# Tuning a nanobody against a Chitinophaga protein

The starting design is a 117-residue nanobody modelled against a largely helical patch of its target, a mannosyl-glycoprotein endo-beta-N-acetylglucosamidase-like domain-containing protein from Chitinophaga. Every structure and outcome here is a computed prediction, untested by experiment.

Target sequence (possibly a single domain): MFSRGWFCAVLCMLILFGNSAYSQSKNRYVSKYSETAIALMNETGIPASVILGIAMLESGMGTSKNARLLHNHFGIVGSNKLHKKKGVTYRSRYREFASDDASFQFFAKMVMKKKYYSKMKGDAKYKDWLKHMNNSGYSAAGHEWERRVAGMISRYKLYKLDEQMAYSKK

Starting nanobody: QVQLQESGGGLVQAGGSLRLSCAASGSIFSLLSMGWYRQAPGKQRELVAVIFRTMTLYADSVKGRFTISRDNAKNTVYLQMDSLRPEDTAVYYCNAISMKGRAERYWGQGTQVTVSS

A model of the two together, with the target as the first chain:
């Protein structure tokens, strides 16, 4: 009487790691600027997710000519010296910054001057930040802008960066 | 386990200058966001200036009068305070945030700055 027991039990080890698998979203722009955004968050109380989500949207994740030639990640209007750069035919009404970090710094300072900032600083609820910014006329695209930034934050899980908040602690 | 060692506080006449120093140890200096906060009696601690790499941020009340800088060879951050006013009187705290892993904030013991009229 033969058991036909060459059943090969391929033991599929389903390793269930609670929440770690879904945090694997890795983006080169996020990796490059997350430390800058977190540093600004911890000094200003503006969520890193808001800073980075807006920067990603406005700069095309750093691929726009304004980001590449002017270091302008936030679409900020101002003066530039494009006309003095040899071999550069691109023209823009956007401000030139000395570095990428300088545009992030300038954006944070702009937000700190807004009426809603004193109420919102240290609050990690990024949707509330975007609502206040939209209500203050941040973008001519209105609610569509708000929706697109929130989508960026959600898609790339930028809200997880806000868990590193050390603002206003002793 | 970042350790911060402050120096340079004191008494100065209005219009005068002081330079605060803060030496950091116990972490990779380039991974620290460093700066200064101050607390006047009866007030909340407030940001004065911060530096991370080349990024700087100043409180509006000190803009144009205070300059933050860093010396990576000495693991030290400086606050140059010019055109001092009596309202700048406070305890000044060096602050560091380690950017390695979970962000954690470290404080110095504070140094008194007193500006007499």
């Amino acid at each position: 009487m033969f058991s036909r027991g060459w059943f090969c039990a391929v033991l599929c080890m389903l390793i269930l790691f609670g929440n770690s698998a879904y945090s694997q979203s890795k983006n080169r722009y996020v990796s490059k600027y997350s430390e800058t955004a977190i540093a600004l968050m911890n000094e200003t109380g503006i969520p890193a997710s808001v800073i980075l989500g807006i920067a990603m949207l406005e700069s095309g994740m750093g691929t726009s000519k304004n980001a590449r030639l002017l270091h302008n990640h936030f679409g900020i209007v101002g003066s530039n010296k494009l006309h003095k750069k040899k071999g550069v035919t691109y023209r823009s009404r956007y401000r030139e910054f000395a570095s990428d970090d300088a545009s992030f710094q300038f954006f944070a300072k702009m937000v700190m001057k807004k009426k809603y900032y004193s109420k919102m600083k240290g609050d990690a609820k990024y949707k509330d930040w975007l609502k206040h910014m939209n209500n203050s006329g941040y973008s001519a695209a209105g609610h569509e802008w708000e929706r697109r930034v929130a989508g960026m934050i959600s898609r790339y899980k930028l809200y997880k960066l806000d868990e590193q908040m050390a603002y206003s602690k002793k | 386990q970042v350790q911060l060692q402050e120096s340079g506080g004191g008494l100065v006449q209005a219009g005068g200058s002081l330079r605060l120093s803060c030496a950091a140890s116990g972490s990779i200096f380039s991974l620290l966001s460093m700066g200064w906060y101050r607390q006047a009696p009866g007030k909340q601690r407030e940001l004065v200036a911060v530096i991370f790499r080349t990024m700087t941020l100043y409180a509006d009340s000190v803009k144009g009068r205070f300059t933050i800088s860093r010396d990576n060879a000495k693991n030290t951050v400086y606050l140059q305070m010019d055109s001092l006013r009596p309202e700048d009187t406070a305890v000044y705290y060096c602050n560091a945030i380690s950017m390695k892993g979970r962000a954690e904030r470290y404080w110095g013991q504070g140094t008194q700055v007193t500006v007499s009229s």

Numbering is sequential along each chain, with no antibody scheme. The nanobody's CDR2 loop lies across the target's E35 to E43 stretch and reaches its D101, Q105 and K109, while CDR3 sits against target I38, A39, N42 and A166. Each variant changes the working design, the best nanobody so far, and is compared with it.

1. A103N/R105H, both in CDR3, likely gives a far poorer binder. A103 only grazes the target, but R105 forms a salt bridge with target E43 and hydrogen bonds to the backbone of target N42 and A166. The shorter, mostly neutral histidine may be unable to do this, though the variant has no reliable pose and the two changes cannot be separated.

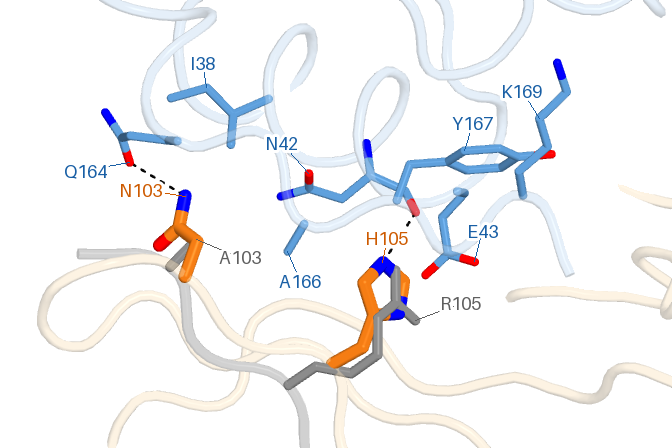
R105H and A103N near target N42, E43, Q164 and A166, with old side chains gray, new ones orange and target residues blue. These views use one predicted model apiece and draw its polar contacts as dashes; the text follows the consensus of the predictions, so the two can differ.

2. With T54V/L57E installed in CDR2, the nanobody is predicted to be a far inferior binder. T54 skims target S99 and D101, and L57 rests on target K109 and M112. Glutamate replaces that nonpolar surface with a charge, but no dependable pose emerges to show which change matters.

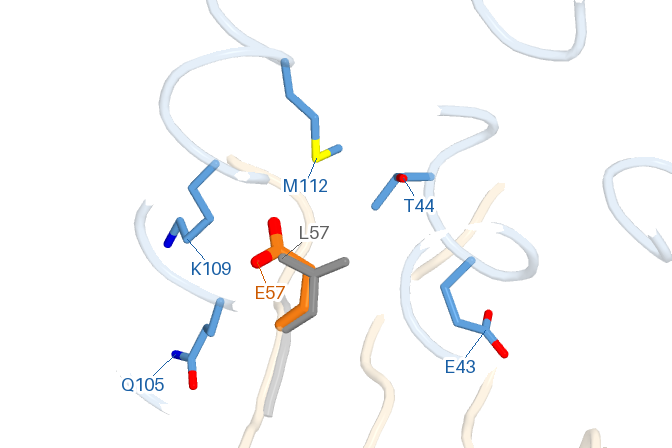
L57E, laid onto the earlier design's pose, near target K109 and M112.

3. For F52R in CDR2, predicted binding holds. The phenylalanine lies on target E35, T36 and A39, whereas arginine forms salt bridges with target E43 and D101. The nanobody's Y37 and R105 lose their bonds to E43, so the gains and losses may cancel.

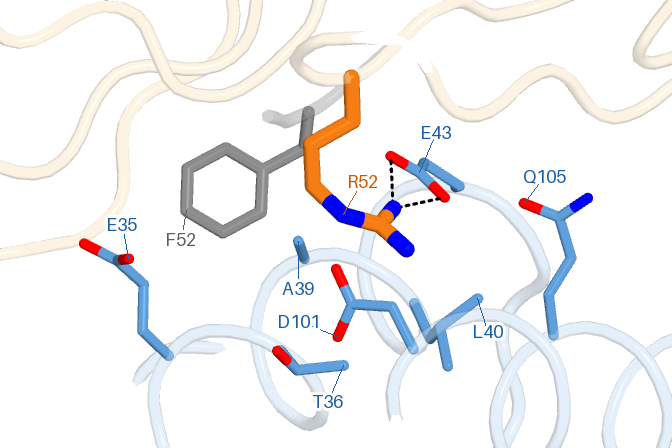
F52R among target E35, A39, E43 and D101.

4. Against the target, N95H/M99W in CDR3 makes for a worse predicted binder. N95 lies at the fringe of target E43, and M99 packs against target I38 and A39. Both replacements are bulkier and could crowd the interface, but the pose is too uncertain to tell.

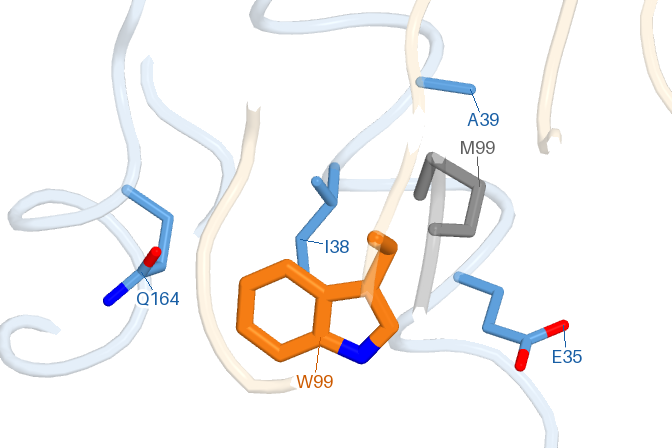
M99W beside target I38 and A39.

5. With I97L in CDR3, predicted binding goes up sharply. Both side chains rest on target N42, but nanobody S33 now hydrogen bonds to target E43 and L32 meets target E35, while R53 loses its salt bridge to E35. Moving the side chain's branch outward may let the loops settle better. I97L joins the working design.

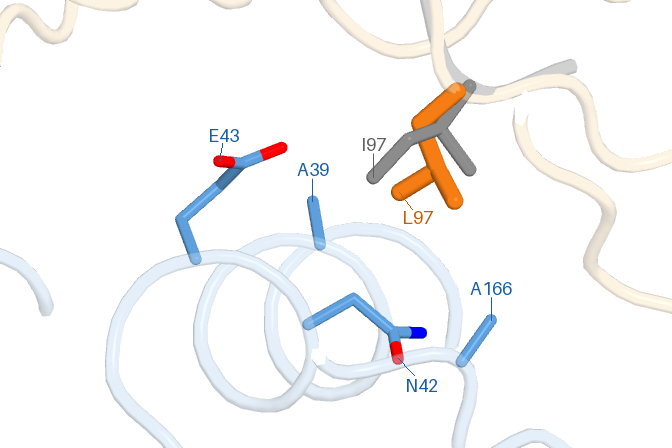
I97L near target A39, N42 and E43.

6. Under L97Y/R102K, both in CDR3, the modelled interaction is strongly disfavoured. Tyrosine keeps leucine's packing on target N42, reaches target A166, and hydrogen bonds to N42 and the target's Q164 backbone. R102 brushes target E163 and Q164, and lysine makes no lasting contact. The added bonds do not rescue the pair.

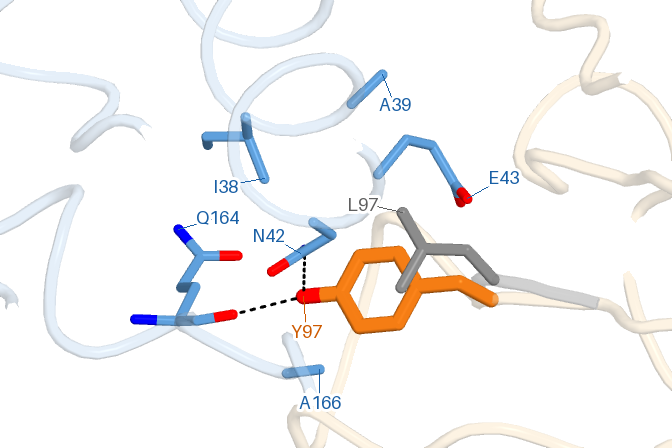
L97Y near target N42, Q164 and A166.

7. L97M likely yields a much poorer binder. Methionine still touches target N42, but the hydrogen bond from nanobody S33 to target E43 disappears, as does L32's contact with target E35. This CDR3 position seems to need leucine's particular shape, beyond its hydrophobicity.

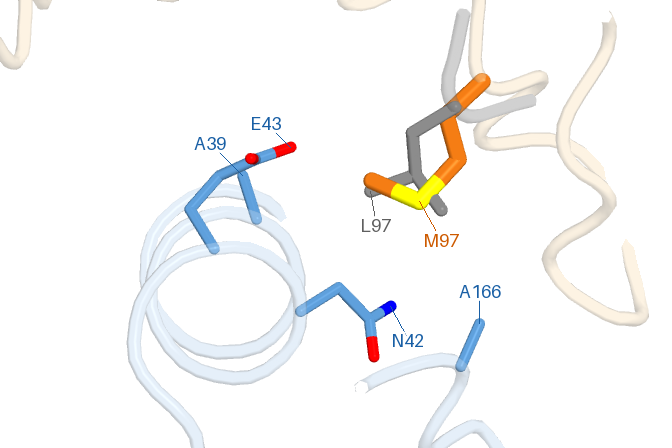
L97M near target A39, N42 and E43.

8. Carrying A103L in CDR3, the nanobody is expected to be an inferior binder. Alanine sits against target Q164 and makes a backbone hydrogen bond to it. Leucine spreads onto target N42 and A166 as well but lacks that bond, suggesting that a small residue lets the loop approach more closely.

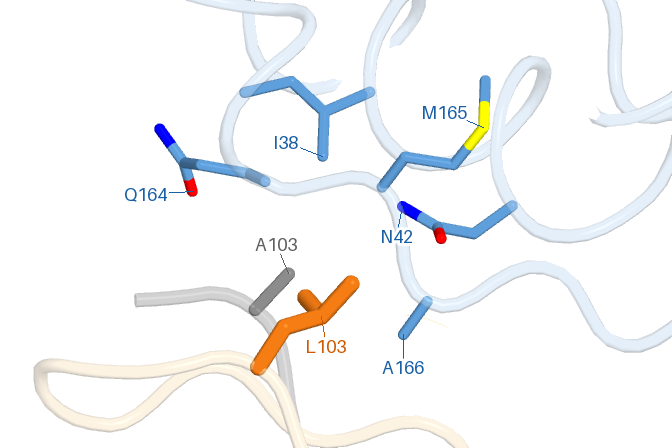
A103L beside target N42, Q164 and A166.

9. For M99L in CDR3, predicted binding improves. In the working design methionine leans on target Q164, while leucine lies against target E35, I38 and A39. A compact, branched side chain plausibly suits this partly nonpolar helix surface. M99L is carried forward.

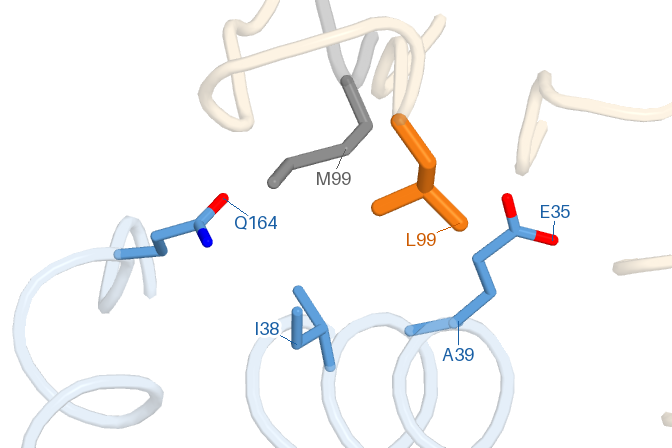
M99L among target E35, I38, A39 and Q164.

10. L31G in CDR1 makes for a worse binder in the prediction. Leucine only grazes target E35, and glycine has no stable contact. So small a loss hardly explains the result, though a looser loop might, and nanobody L99 also slips off target I38.

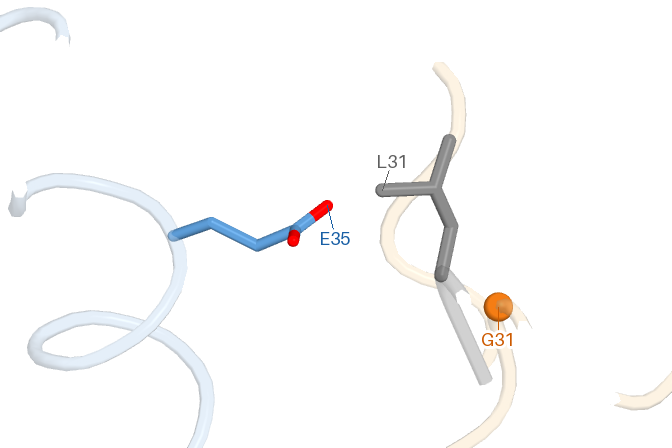
L31G near target E35.

11. With L99G, computed binding goes down. Glycine gives up leucine's packing on target E35, I38 and A39 and merely brushes target Q164. Nanobody R102 and A103 also lose hydrogen bonds to the target, so the leucine may help hold CDR3 in place.

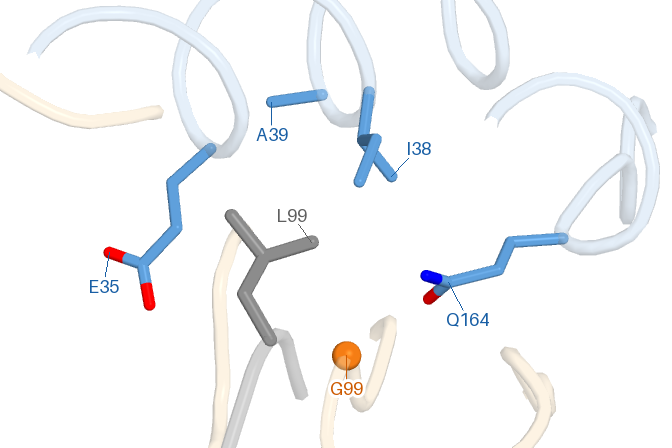
L99G near target E35, I38 and A39.

12. Under L97Y alone, the interaction is predicted to be heavily disfavoured. Tyrosine keeps the contact with target N42, adds a hydrogen bond to it and reaches target I38, yet nanobody M55 and L57 lose packing over in CDR2. The ring may shift how the nanobody sits, and it does the damage without R102K.

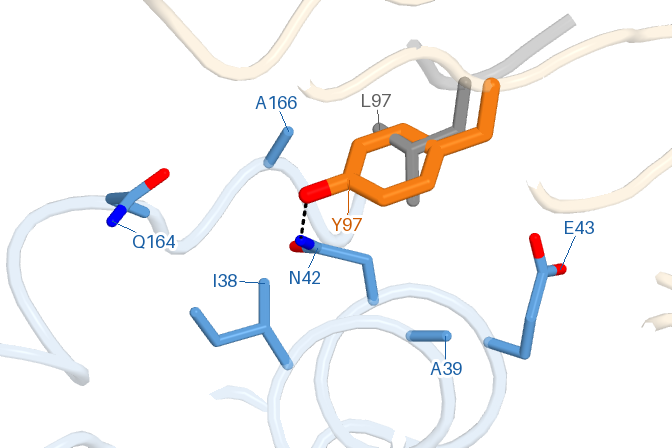
L97Y near target I38, A39 and N42.

13. F29S/F52I likely produces a better binder. Position 29, in CDR1, has no steady target contact before or after. In CDR2, F52 packs only against target A39, whereas isoleucine also covers target L40 and E43, and nearby nanobody T54 gains a hydrogen bond to target D101. A closer fit at 52 is plausible, but neither change is tested alone. Both enter the working design.

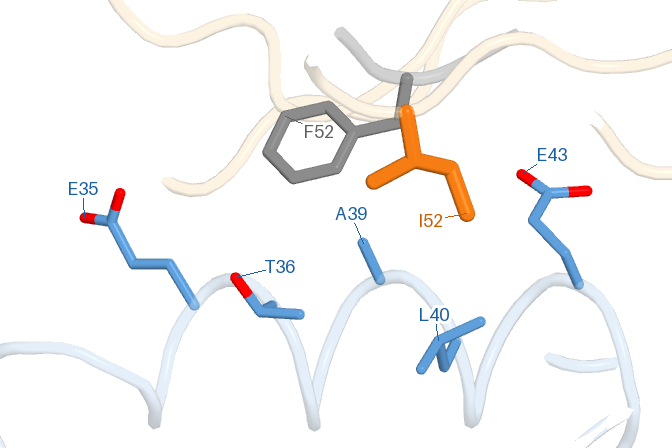
F52I against target A39, L40 and E43.

14. With M55Y installed in CDR2, the model gives a far inferior binder. Methionine nestles among target T36, L40, D101, F104 and Q105. Tyrosine keeps these neighbours except F104, suggesting that a flexible chain reaches into this recess better than a rigid ring.

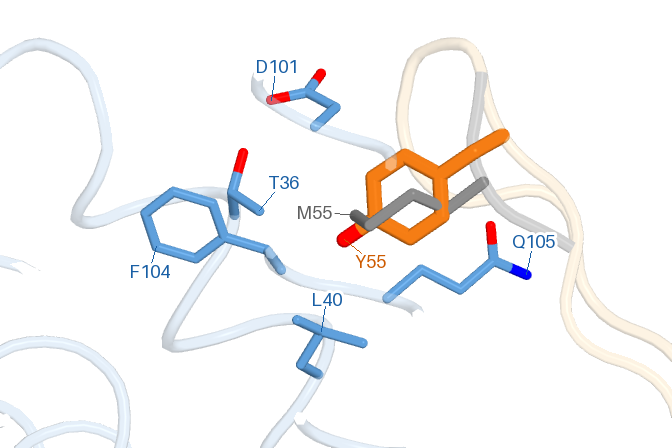
M55Y among target T36, L40, F104 and Q105.

15. For G101R in CDR3, predicted binding holds steady. Both residues hydrogen bond to target Q164 through the backbone, and the arginine side chain finds no partner, which probably explains the tolerance. The working design keeps glycine.

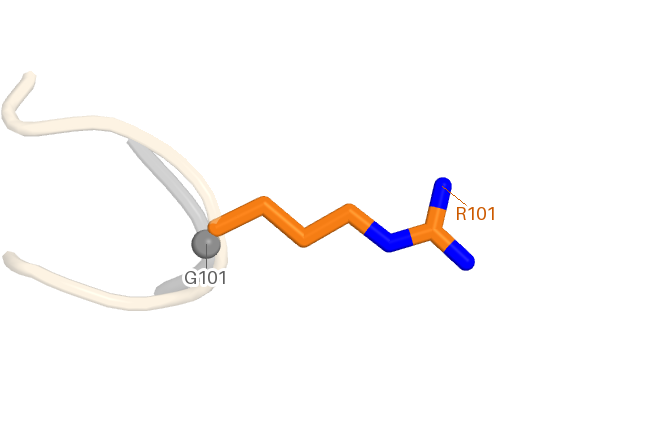
G101R, with no target residue close enough to be drawn.

16. V50R in CDR2 makes for a worse modelled binder. Valine packs against target E43, and arginine does the same while adding a salt bridge. The contacts do not explain the drop, though E43 already pairs with nanobody R105 and may have little use for another bulky cation.

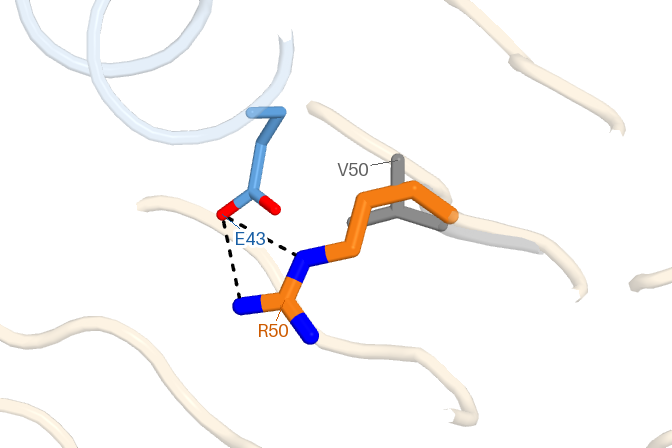
V50R beside target E43.

17. With L57G/R105Q, predicted binding falls steeply. In CDR2, glycine loses leucine's packing on target K109. In CDR3, glutamine keeps the hydrogen bonds to the target's N42 and A166 backbone but cannot form the salt bridge with target E43, which also loses its contacts with nanobody S33 and V50. Either change could be responsible.

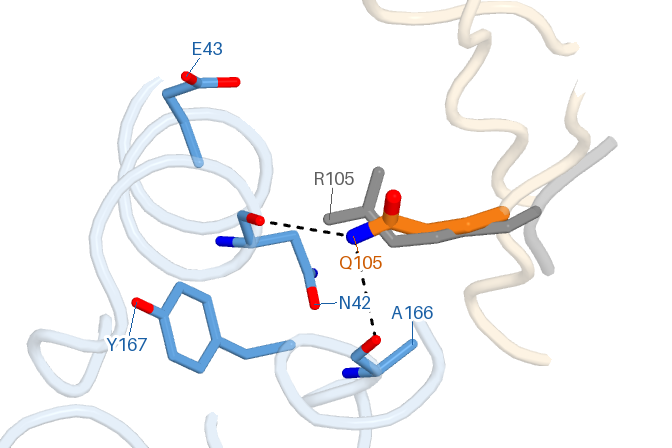
R105Q near target N42, E43 and A166.

18. Under T54P/G101Y, the computed interaction is disfavoured. In CDR2, proline touches target D101 without threonine's hydrogen bond, and nanobody R53 loses its salt bridge to the same aspartate. In CDR3, tyrosine lacks glycine's backbone bond to target Q164. Both losses could contribute.

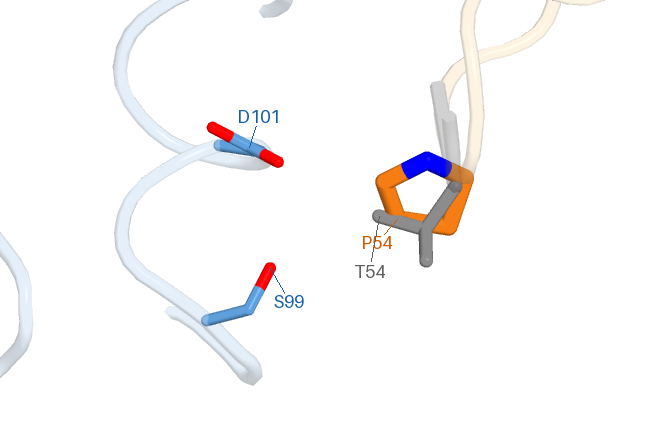
T54P near target S99 and D101.

The best design overall is variant 13, which carries F29S/F52I/I97L/M99L. It has a confidently modelled interface and is predicted to bind far better than the start.

Final nanobody: QVQLQESGGGLVQAGGSLRLSCAASGSISSLLSMGWYRQAPGKQRELVAVIIRTMTLYADSVKGRFTISRDNAKNTVYLQMDSLRPEDTAVYYCNALSLKGRAERYWGQGTQVTVSS

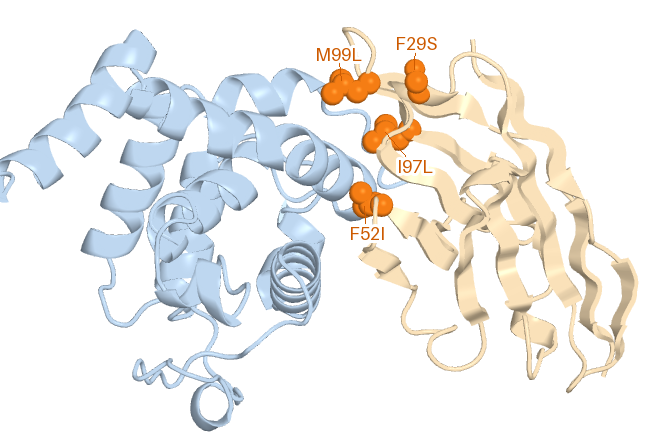
The final complex, with the target pale blue, the nanobody pale orange and the side chains that differ from the start as orange spheres.

The predictions favor well-fitted aliphatic side chains along this target's helices. The clearest preference is leucine at nanobody position 97, against target A39 and N42. Leucine also does best at 99, although it ends up against target Q164. In CDR2, the favored arrangement has valine at 50, isoleucine at 52 (tested only with F29S), methionine at 55 reaching target F104, and leucine at 57 on target K109.

Polar contacts surround this packing. Target E43 pairs with nanobody S33, Y37 and R105, target D101 with R53 and T54, and target Q164 with the CDR3 backbone at 101 and 103, where alanine is preferred to leucine.

The predictions argue against tyrosine at 55 or 97, methionine at 97, arginine at 50 and glycine at 31 or 99. Replacing T54, L57 or R105 also looks risky, though each is changed only as part of a pair. On this surface, an extra salt bridge or hydrogen bond appears to count for less than a side chain of the proper shape.